Student: The target is the FAD assembly factor SdhE from Chromatiales: MSRSSFREKERLQWQCRRGMLELDCLLRRFLDEQYELLSEELQARFRRLLREADPHIYQWLLTAPEEVPEQYVELIRAIRAET

The starting design is a 94-residue minibinder: SPESFEERFLAENPGLSESEARAVKRALFDLMDAYFEVEDSGLVRAFRRVLRRAGYPGVSDSDIQEFIDFVDENLEESPLVQASYLLRIIRRAQ

A model of the two together, with the target as the first chain:
Amino acid sequence: MSRSSFREKERLQWQCRRGMLELDCLLRRFLDEQYELLSEELQARFRRLLREADPHIYQWLLTAPEEVPEQYVELIRAIRAET
Amino acid sequence: SPESFEERFLAENPGLSESEARAVKRALFDLMDAYFEVEDSGLVRAFRRVLRRAGYPGVSDSDIQEFIDFVDENLEESPLVQASYLLRIIRRAQ
């Protein structure tokens, strides 16, 4: 289907490019390999996560999993499991 | 820890203040929301509205179209690339 003005997947791909090599690779891989397999609820949480500040996403995914907000615990665990 | 988007944006653009860097980043993300949600026929109007709200009412429709064309051709690049180009567009209008 042609949706020249509405491109959800392309938006998510753009949002995954944070400019931090390690973070970008992790997010892009998860988007490409796991996102479409997620429940609708988890997909919505991923879209929300991508709007968070880069230092927070980096902290939650890479350095301090104990700081993860409750709404993201299940999602972050899934993203980290790919590593 | 890795540099934030704002820190890298500042480093690549001498003379850019922290407040301007944040404003341009916010404007970019609002523009890209419109880019992915608005039909092509309404996109210039949507971008004009975003830029006026962001404090950049002087950006012409032709400059807006130039930015849209840049995004179309460079969508695979880092958002920092689009931010730097947007900054150039904004400063041209000032």

Where do they meet?

Tutor: The site centers on the target's Trp14, surrounded by its Arg7, Arg11, Arg17, Arg18 and Arg51. From binder helix 2, Leu28, Phe29, Met32 and Phe36 pack against that tryptophan, while Asp33 and Glu37 form salt bridges to target arginines. The binder's Pro79 lies against the target's Trp14 and Arg17. All structures and outcomes here are a structural model's predictions, plausible but unverified. Each candidate is built on the template, meaning the best design so far.

Student: What happens when the binder's Val38 changes to Lys?

Tutor: The edit is predicted to be neutral, so the template stays. Neither side chain makes a lasting target contact from this loop.

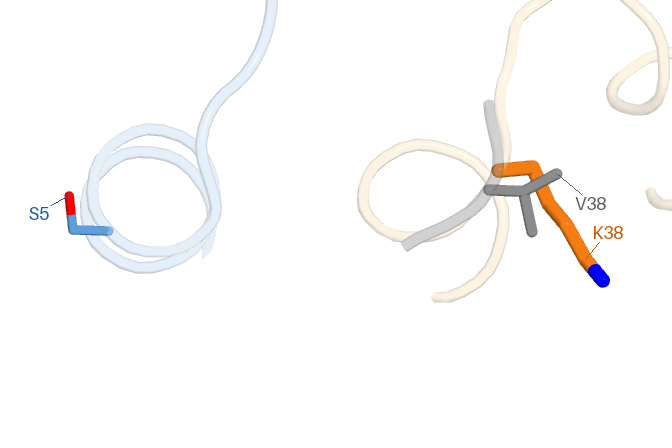
Val38 to Lys near the target's Ser5, with the old side chain gray, the new one orange and target residues blue. Each close-up shows one of several predicted models, with close polar atoms joined by dashes; the description keeps to bonds found in a majority of the models.

Student: And Glu37 to Tyr, in helix 2?

Tutor: The modelled interface is about as good as before, and the edit is not kept. Tyrosine trades the salt bridge to the target's Arg11 for a hydrogen bond and packs against its Ser4, Glu8 and Arg11. The pose shifts, and the binder's Phe5 and Arg8 reach the target's Asp54, which may compensate.

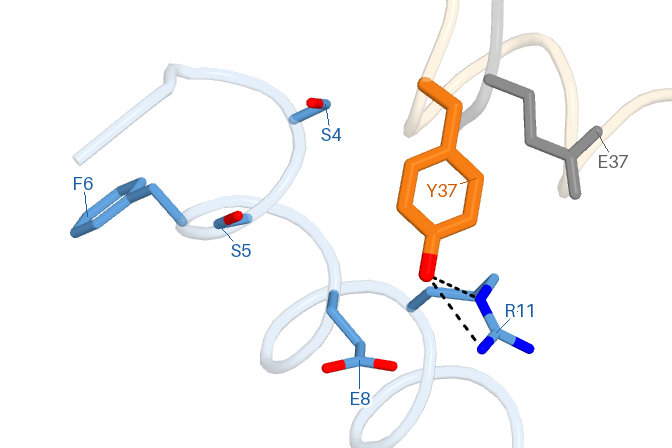
Glu37 to Tyr, with the target's Ser4, Glu8 and Arg11.

Student: What about Tyr35 to Arg with Phe36 to Ile?

Tutor: This candidate is expected to be a weaker binder and is dropped. Its pose is too uncertain to describe. In the template's helix 2, Tyr35 only grazes the target's Arg7, but Phe36 spans the target's Arg7, Glu10, Arg11 and Trp14. Losing that broad ring may be costly, though the edits cannot be separated.

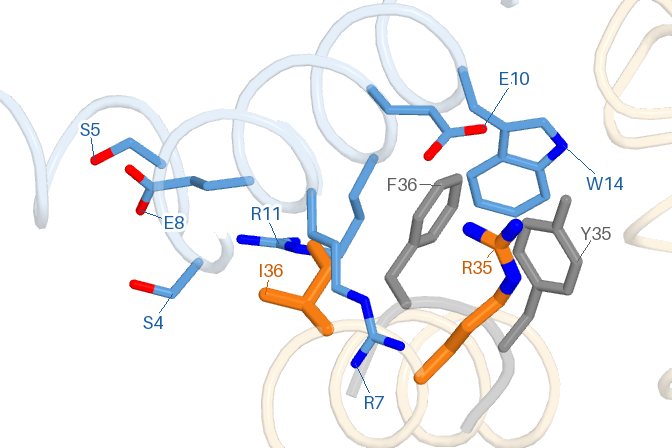
Tyr35 to Arg and Phe36 to Ile, with the target's Arg7, Glu10, Arg11 and Trp14.

Student: How does Gln82 to Ala fare, in helix 5?

Tutor: It is computed to make little difference, so glutamine remains. Both residues merely brush the target's Trp14. Contacts appear elsewhere, including a salt bridge from the binder's Asp30 to the target's Arg51, without a net gain.

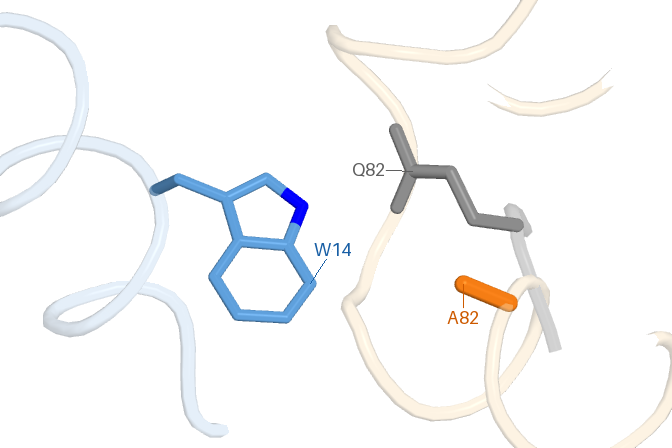
Gln82 to Ala beside the target's Trp14.

Student: And Phe29 to Leu, in helix 2?

Tutor: The modelled interface improves, and Leu29 enters the template. Both side chains pack against the target's Trp14, so the contacts alone do not explain it. Perhaps the smaller leucine fits more comfortably beside the indole ring.

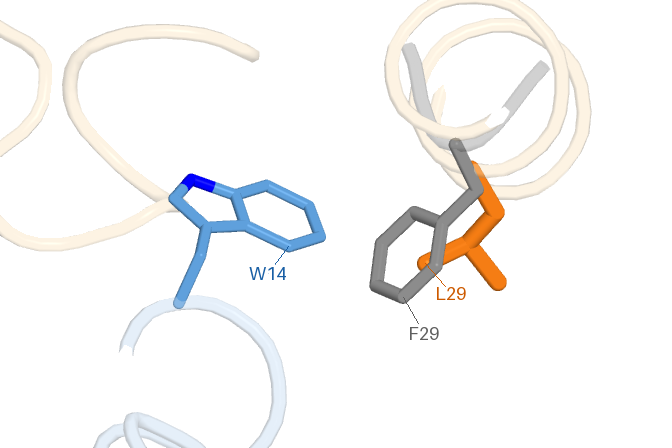
Phe29 to Leu beside the target's Trp14.

Student: What comes of Asp33 to Gly, Leu43 to Ile and Glu76 to Ser?

Tutor: Together they are predicted to be deleterious and are discarded. Glycine loses Asp33's salt bridges to the target's Arg11 and Arg51, and the binder's Lys25 loses its bridge to the target's Asp54. Binder positions 43, in helix 3, and 76, in a loop, make marginal contact at most. Lost charge pairing is a likely cause, and glycine also tends to destabilize helices.

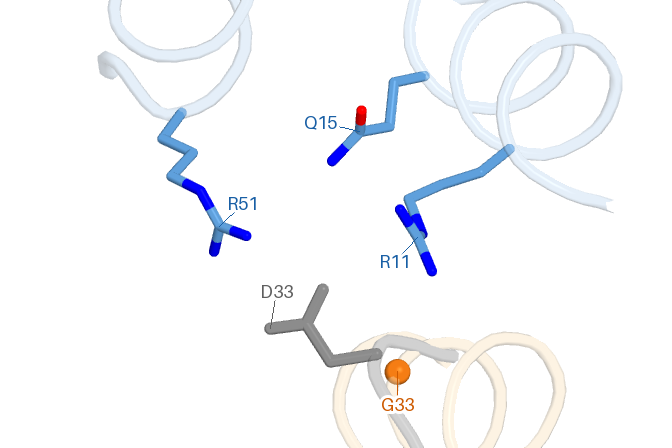
Asp33 to Gly, with the target's Arg11, Gln15 and Arg51.

Student: And Tyr35 to Gln with Glu37 to Arg?

Tutor: The modelled interface deteriorates sharply, with no reliable pose, and the template stands. In the template, Tyr35 rests against the target's Arg3 and Arg7, and Glu37 pairs with the target's Arg11. Since tyrosine at binder position 37 is tolerated, repulsion from the new arginine, or loss of Tyr35's packing, seems likelier than simply missing the acid.

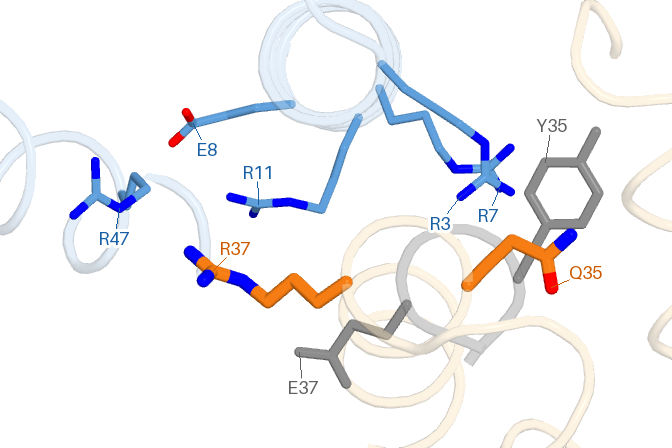
Tyr35 to Gln and Glu37 to Arg, with the target's Arg3, Arg7 and Arg11.

Student: What about Pro2 to Thr with Asp30 to Arg?

Tutor: The pair is computed to be favorable, and both edits carry forward. In the binder's opening loop, threonine keeps proline's contact with the target's Tyr58 but loses the one with its Met20. Position 30, in helix 2, has no persistent contact either way. The contacts leave this gain unexplained.

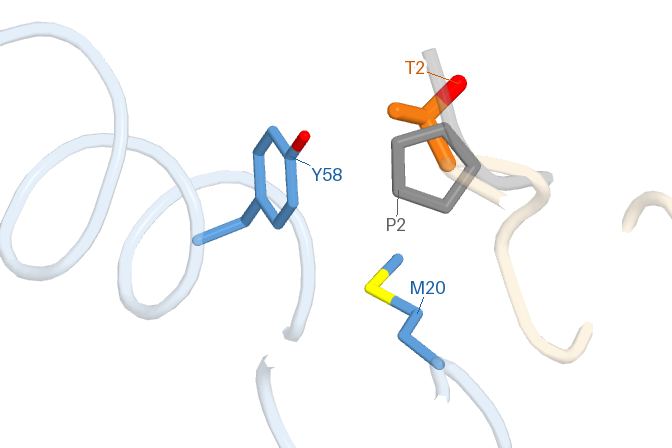
Pro2 to Thr, with the target's Met20 and Tyr58.

Student: And Thr2 to Pro with Leu43 to Lys?

Tutor: Predicted binding is about the same, so neither is adopted. Proline gives up packing on the target's Tyr58 and skims its Met20. Lysine, where leucine has no regular contact, puts a positive charge near the target's Arg7, with no evident net cost.

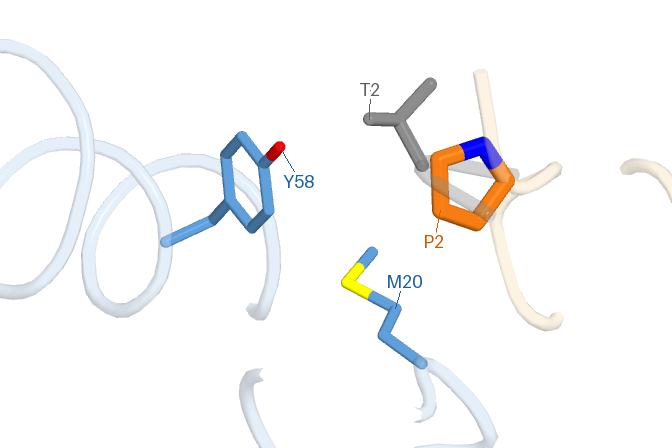
Thr2 to Pro, with the target's Met20 and Tyr58.

Student: What if Thr2 to Pro comes with Leu10 to Ala and Gln82 to Pro?

Tutor: That is predicted to be neutral too, leaving the template unchanged. Pro2 packs against the target's Met20 and Tyr58, while position 10, in helix 1, stays out of contact. The target's Trp14 loses a hydrogen bond from the binder's Gln82 and packing from its Pro79. Both candidates restoring Pro2 suggest that threonine there is not essential.

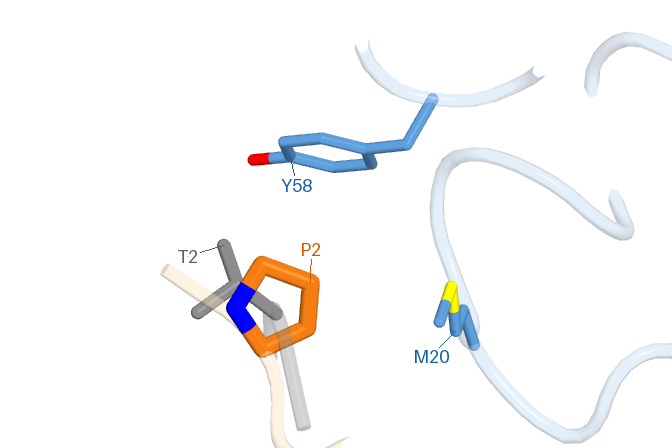
Thr2 to Pro near the target's Met20 and Tyr58.

Student: How about Glu3 to Tyr, Ser19 to Ala and Pro79 to Gln?

Tutor: This candidate is expected to be a stronger binder and becomes the template. In helix 5, Gln79 retains proline's packing on the target's Trp14 and Arg17, adds its Arg18, and hydrogen-bonds to the target backbone at Trp14 and Gln15. Glutamine also has the backbone NH that proline lacks, and its main chain bonds to that of the target's Arg17. Nearby, the binder's Leu75 and Glu76 gain contacts. Binder positions 3 and 19 make little or no contact, so Gln79 is the probable contributor, though this candidate does not isolate it.

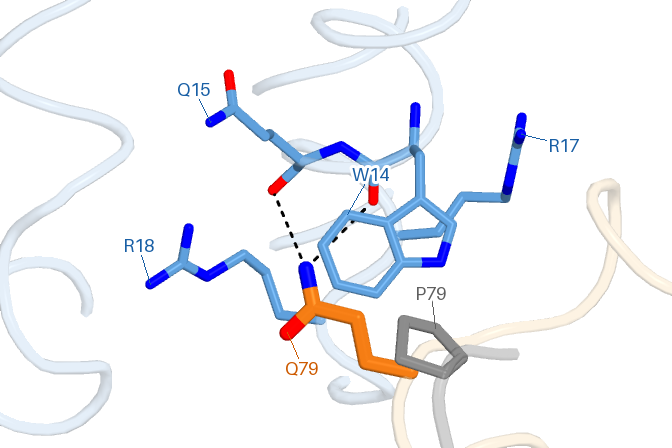
Pro79 to Gln, with the target's Trp14, Gln15, Arg17 and Arg18.

Student: And Ser4 to Asn, Asp72 to Leu and Gln79 to Met?

Tutor: The set is computed to be strongly unfavorable and is dropped. Methionine keeps the main-chain bond to the target's Arg17 and packs against its Trp14 and Gln15, but cannot donate glutamine's side-chain hydrogen bonds. That may contribute. The edits at loop position 4 and helix 4 position 72 remove only glancing contacts, yet could share the blame.

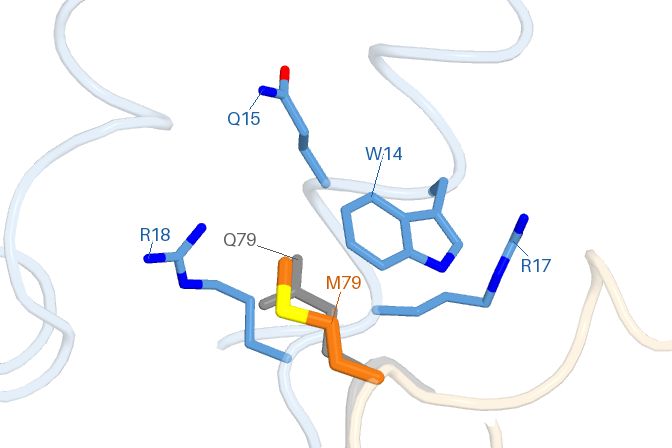
Gln79 to Met, with the target's Trp14, Gln15, Arg17 and Arg18.

Student: What of Thr2 to Leu with Leu43 to Ala?

Tutor: The modelled interface deteriorates, so neither is kept. Leu2 reaches the target's Tyr58, which Thr2 no longer contacts in this template, while Ala43 loses a faint touch on the target's Arg3. Those contacts offer no clear explanation.

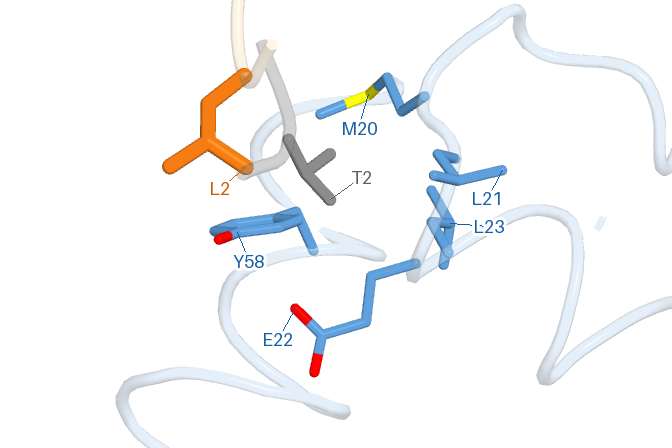
Thr2 to Leu, with the target's Met20, Leu21 and Tyr58.

Student: And the loop edits Glu39 to Leu and Ser78 to Tyr?

Tutor: They are computed to be neutral, and the template holds. Tyrosine turns serine's light contact with the target's Arg17 and Gly19 into packing, while leucine loses glutamate's fleeting contacts with the target's N-terminus. Extra packing need not bring a net gain.

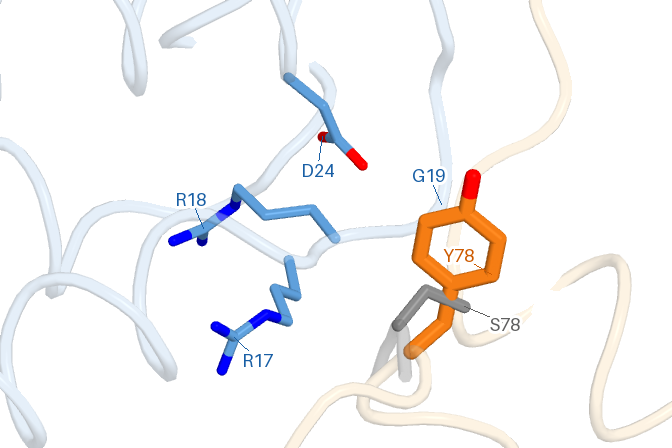
Ser78 to Tyr, with the target's Arg17, Arg18 and Gly19.

Student: What does Gln79 to Pro do alone?

Tutor: It is predicted to be deleterious, so Gln79 stays. Proline still lies against the target's Trp14 and Arg17, but the hydrogen bonds vanish. The binder's Leu75 also leaves that tryptophan, and its Glu76 loses a backbone bond to that arginine. This isolates position 79 and suggests that glutamine also helps position the adjoining loop.

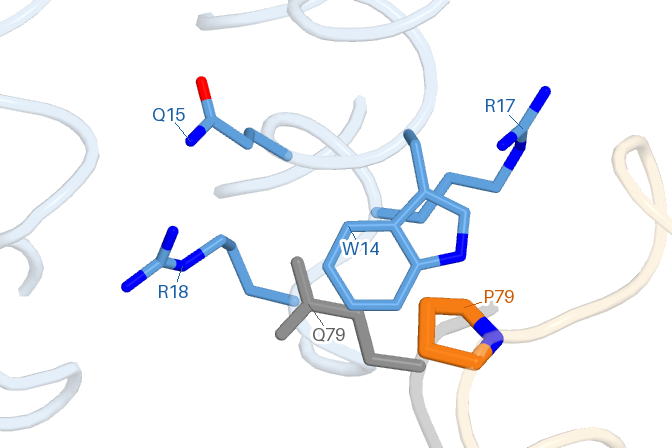
Gln79 to Pro, with the target's Trp14, Gln15, Arg17 and Arg18.

Student: How do Ser1 to Glu, Met32 to Glu and Val38 to Leu fare?

Tutor: A much weaker binder is expected, and all are discarded. Glu32 still packs against the target's Trp14, but the binder's Gln79 and Gln82 lose their hydrogen bonds to that residue. Glu1 gains a backbone bond to the target's Tyr58, and Leu38 loses slight contact with the target's Arg3. A plausible cause is the cost of burying a charge in the hydrophobic cluster.

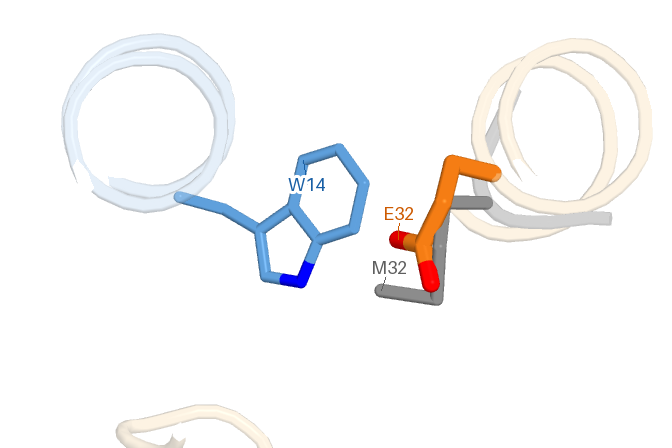
Met32 to Glu beside the target's Trp14.

Student: And Arg8 to Tyr, in helix 1?

Tutor: The modelled interface is essentially no better or worse, and Arg8 remains. Tyrosine loses the hydrogen bond to the target's Gly19 backbone, while the binder's Tyr3 settles against the target's Met20. That bond appears dispensable or easily offset.

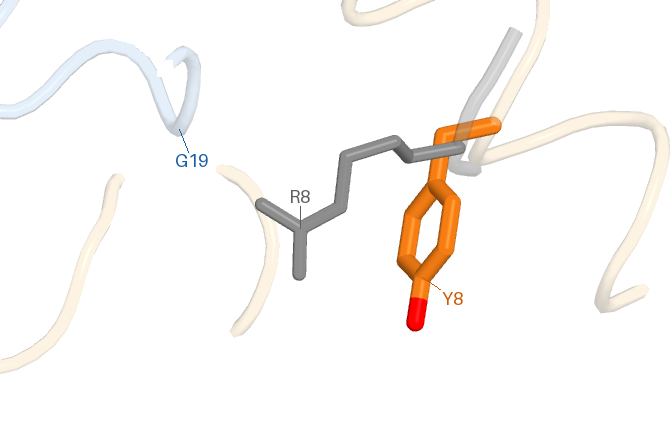
Arg8 to Tyr near the target's Gly19.

Student: What about Asp72 to Ala with Gln79 to Pro?

Tutor: This pair is computed to be unfavorable and is not kept. Alanine loses a marginal contact with the target's Arg3, and proline again forfeits the hydrogen bonds to the target backbone. Since proline alone is deleterious in the model, it could account for the result.

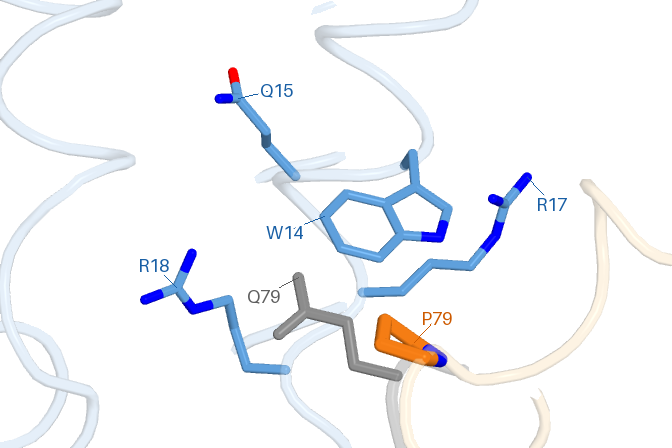
Gln79 to Pro beside the target's Trp14, Gln15, Arg17 and Arg18.

Student: And Asp72 to Lys, Glu77 to Trp and Gln82 to Asn?

Tutor: They are predicted to be highly deleterious, so the template is retained. Lys72 loses a slight contact with the target's Arg3. In the binder's loop, Trp77 only grazes the target's Arg17, as glutamate does, and its Trp14. Asn82 loses the hydrogen bond to that tryptophan, but an earlier template tolerates this loss. Removing two acids and adding a lysine against an arginine-rich site may matter, though no edit is isolated.

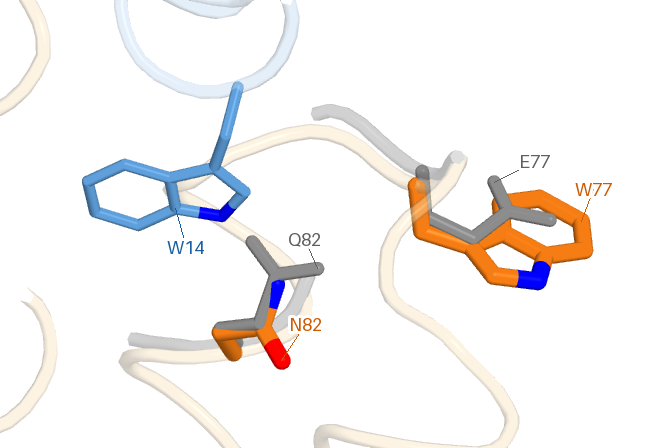
Glu77 to Trp and Gln82 to Asn beside the target's Trp14.

Student: Which design is best overall?

Tutor: The template carrying Pro2 to Thr, Glu3 to Tyr, Ser19 to Ala, Phe29 to Leu, Asp30 to Arg and Pro79 to Gln. Its interface is confidently modelled, and it is expected to be a far stronger binder than the start: STYSFEERFLAENPGLSEAEARAVKRALLRLMDAYFEVEDSGLVRAFRRVLRRAGYPGVSDSDIQEFIDFVDENLEESQLVQASYLLRIIRRAQ

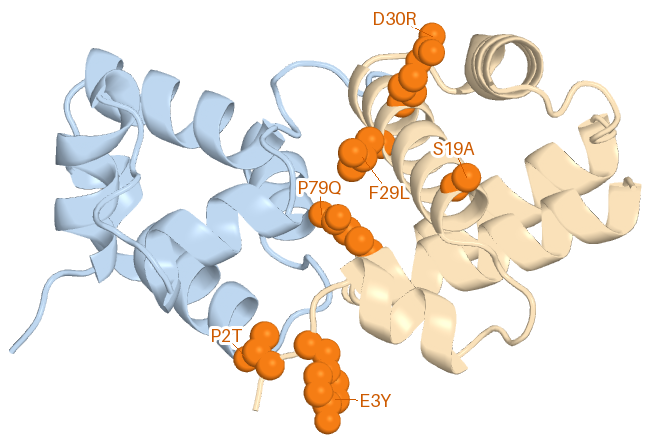
The final complex, with the target pale blue, the binder pale orange and side chains that differ from the start as orange spheres.

Student: So what does this target want from a binder?

Tutor: The predictions favor hydrophobic cover for the target's Trp14, supplied by the binder's Leu28, Leu29, Met32, Phe36 and Leu75, with leucine preferred over phenylalanine at 29. They favor glutamine at binder position 79, whose amide reaches the target backbone. Around this core, the binder's acidic Asp33, Glu37 and Asp40 pair with target arginines, although tyrosine also serves at 37, and its aromatic Tyr35 lies against the target's Arg3 and Arg7.

The predictions argue most directly against proline at 79. From combined edits, and so less certainly, they also disfavor methionine there, a charge at 32, glycine at 33, arginine at 37, and removing the aromatic rings at 35 and 36.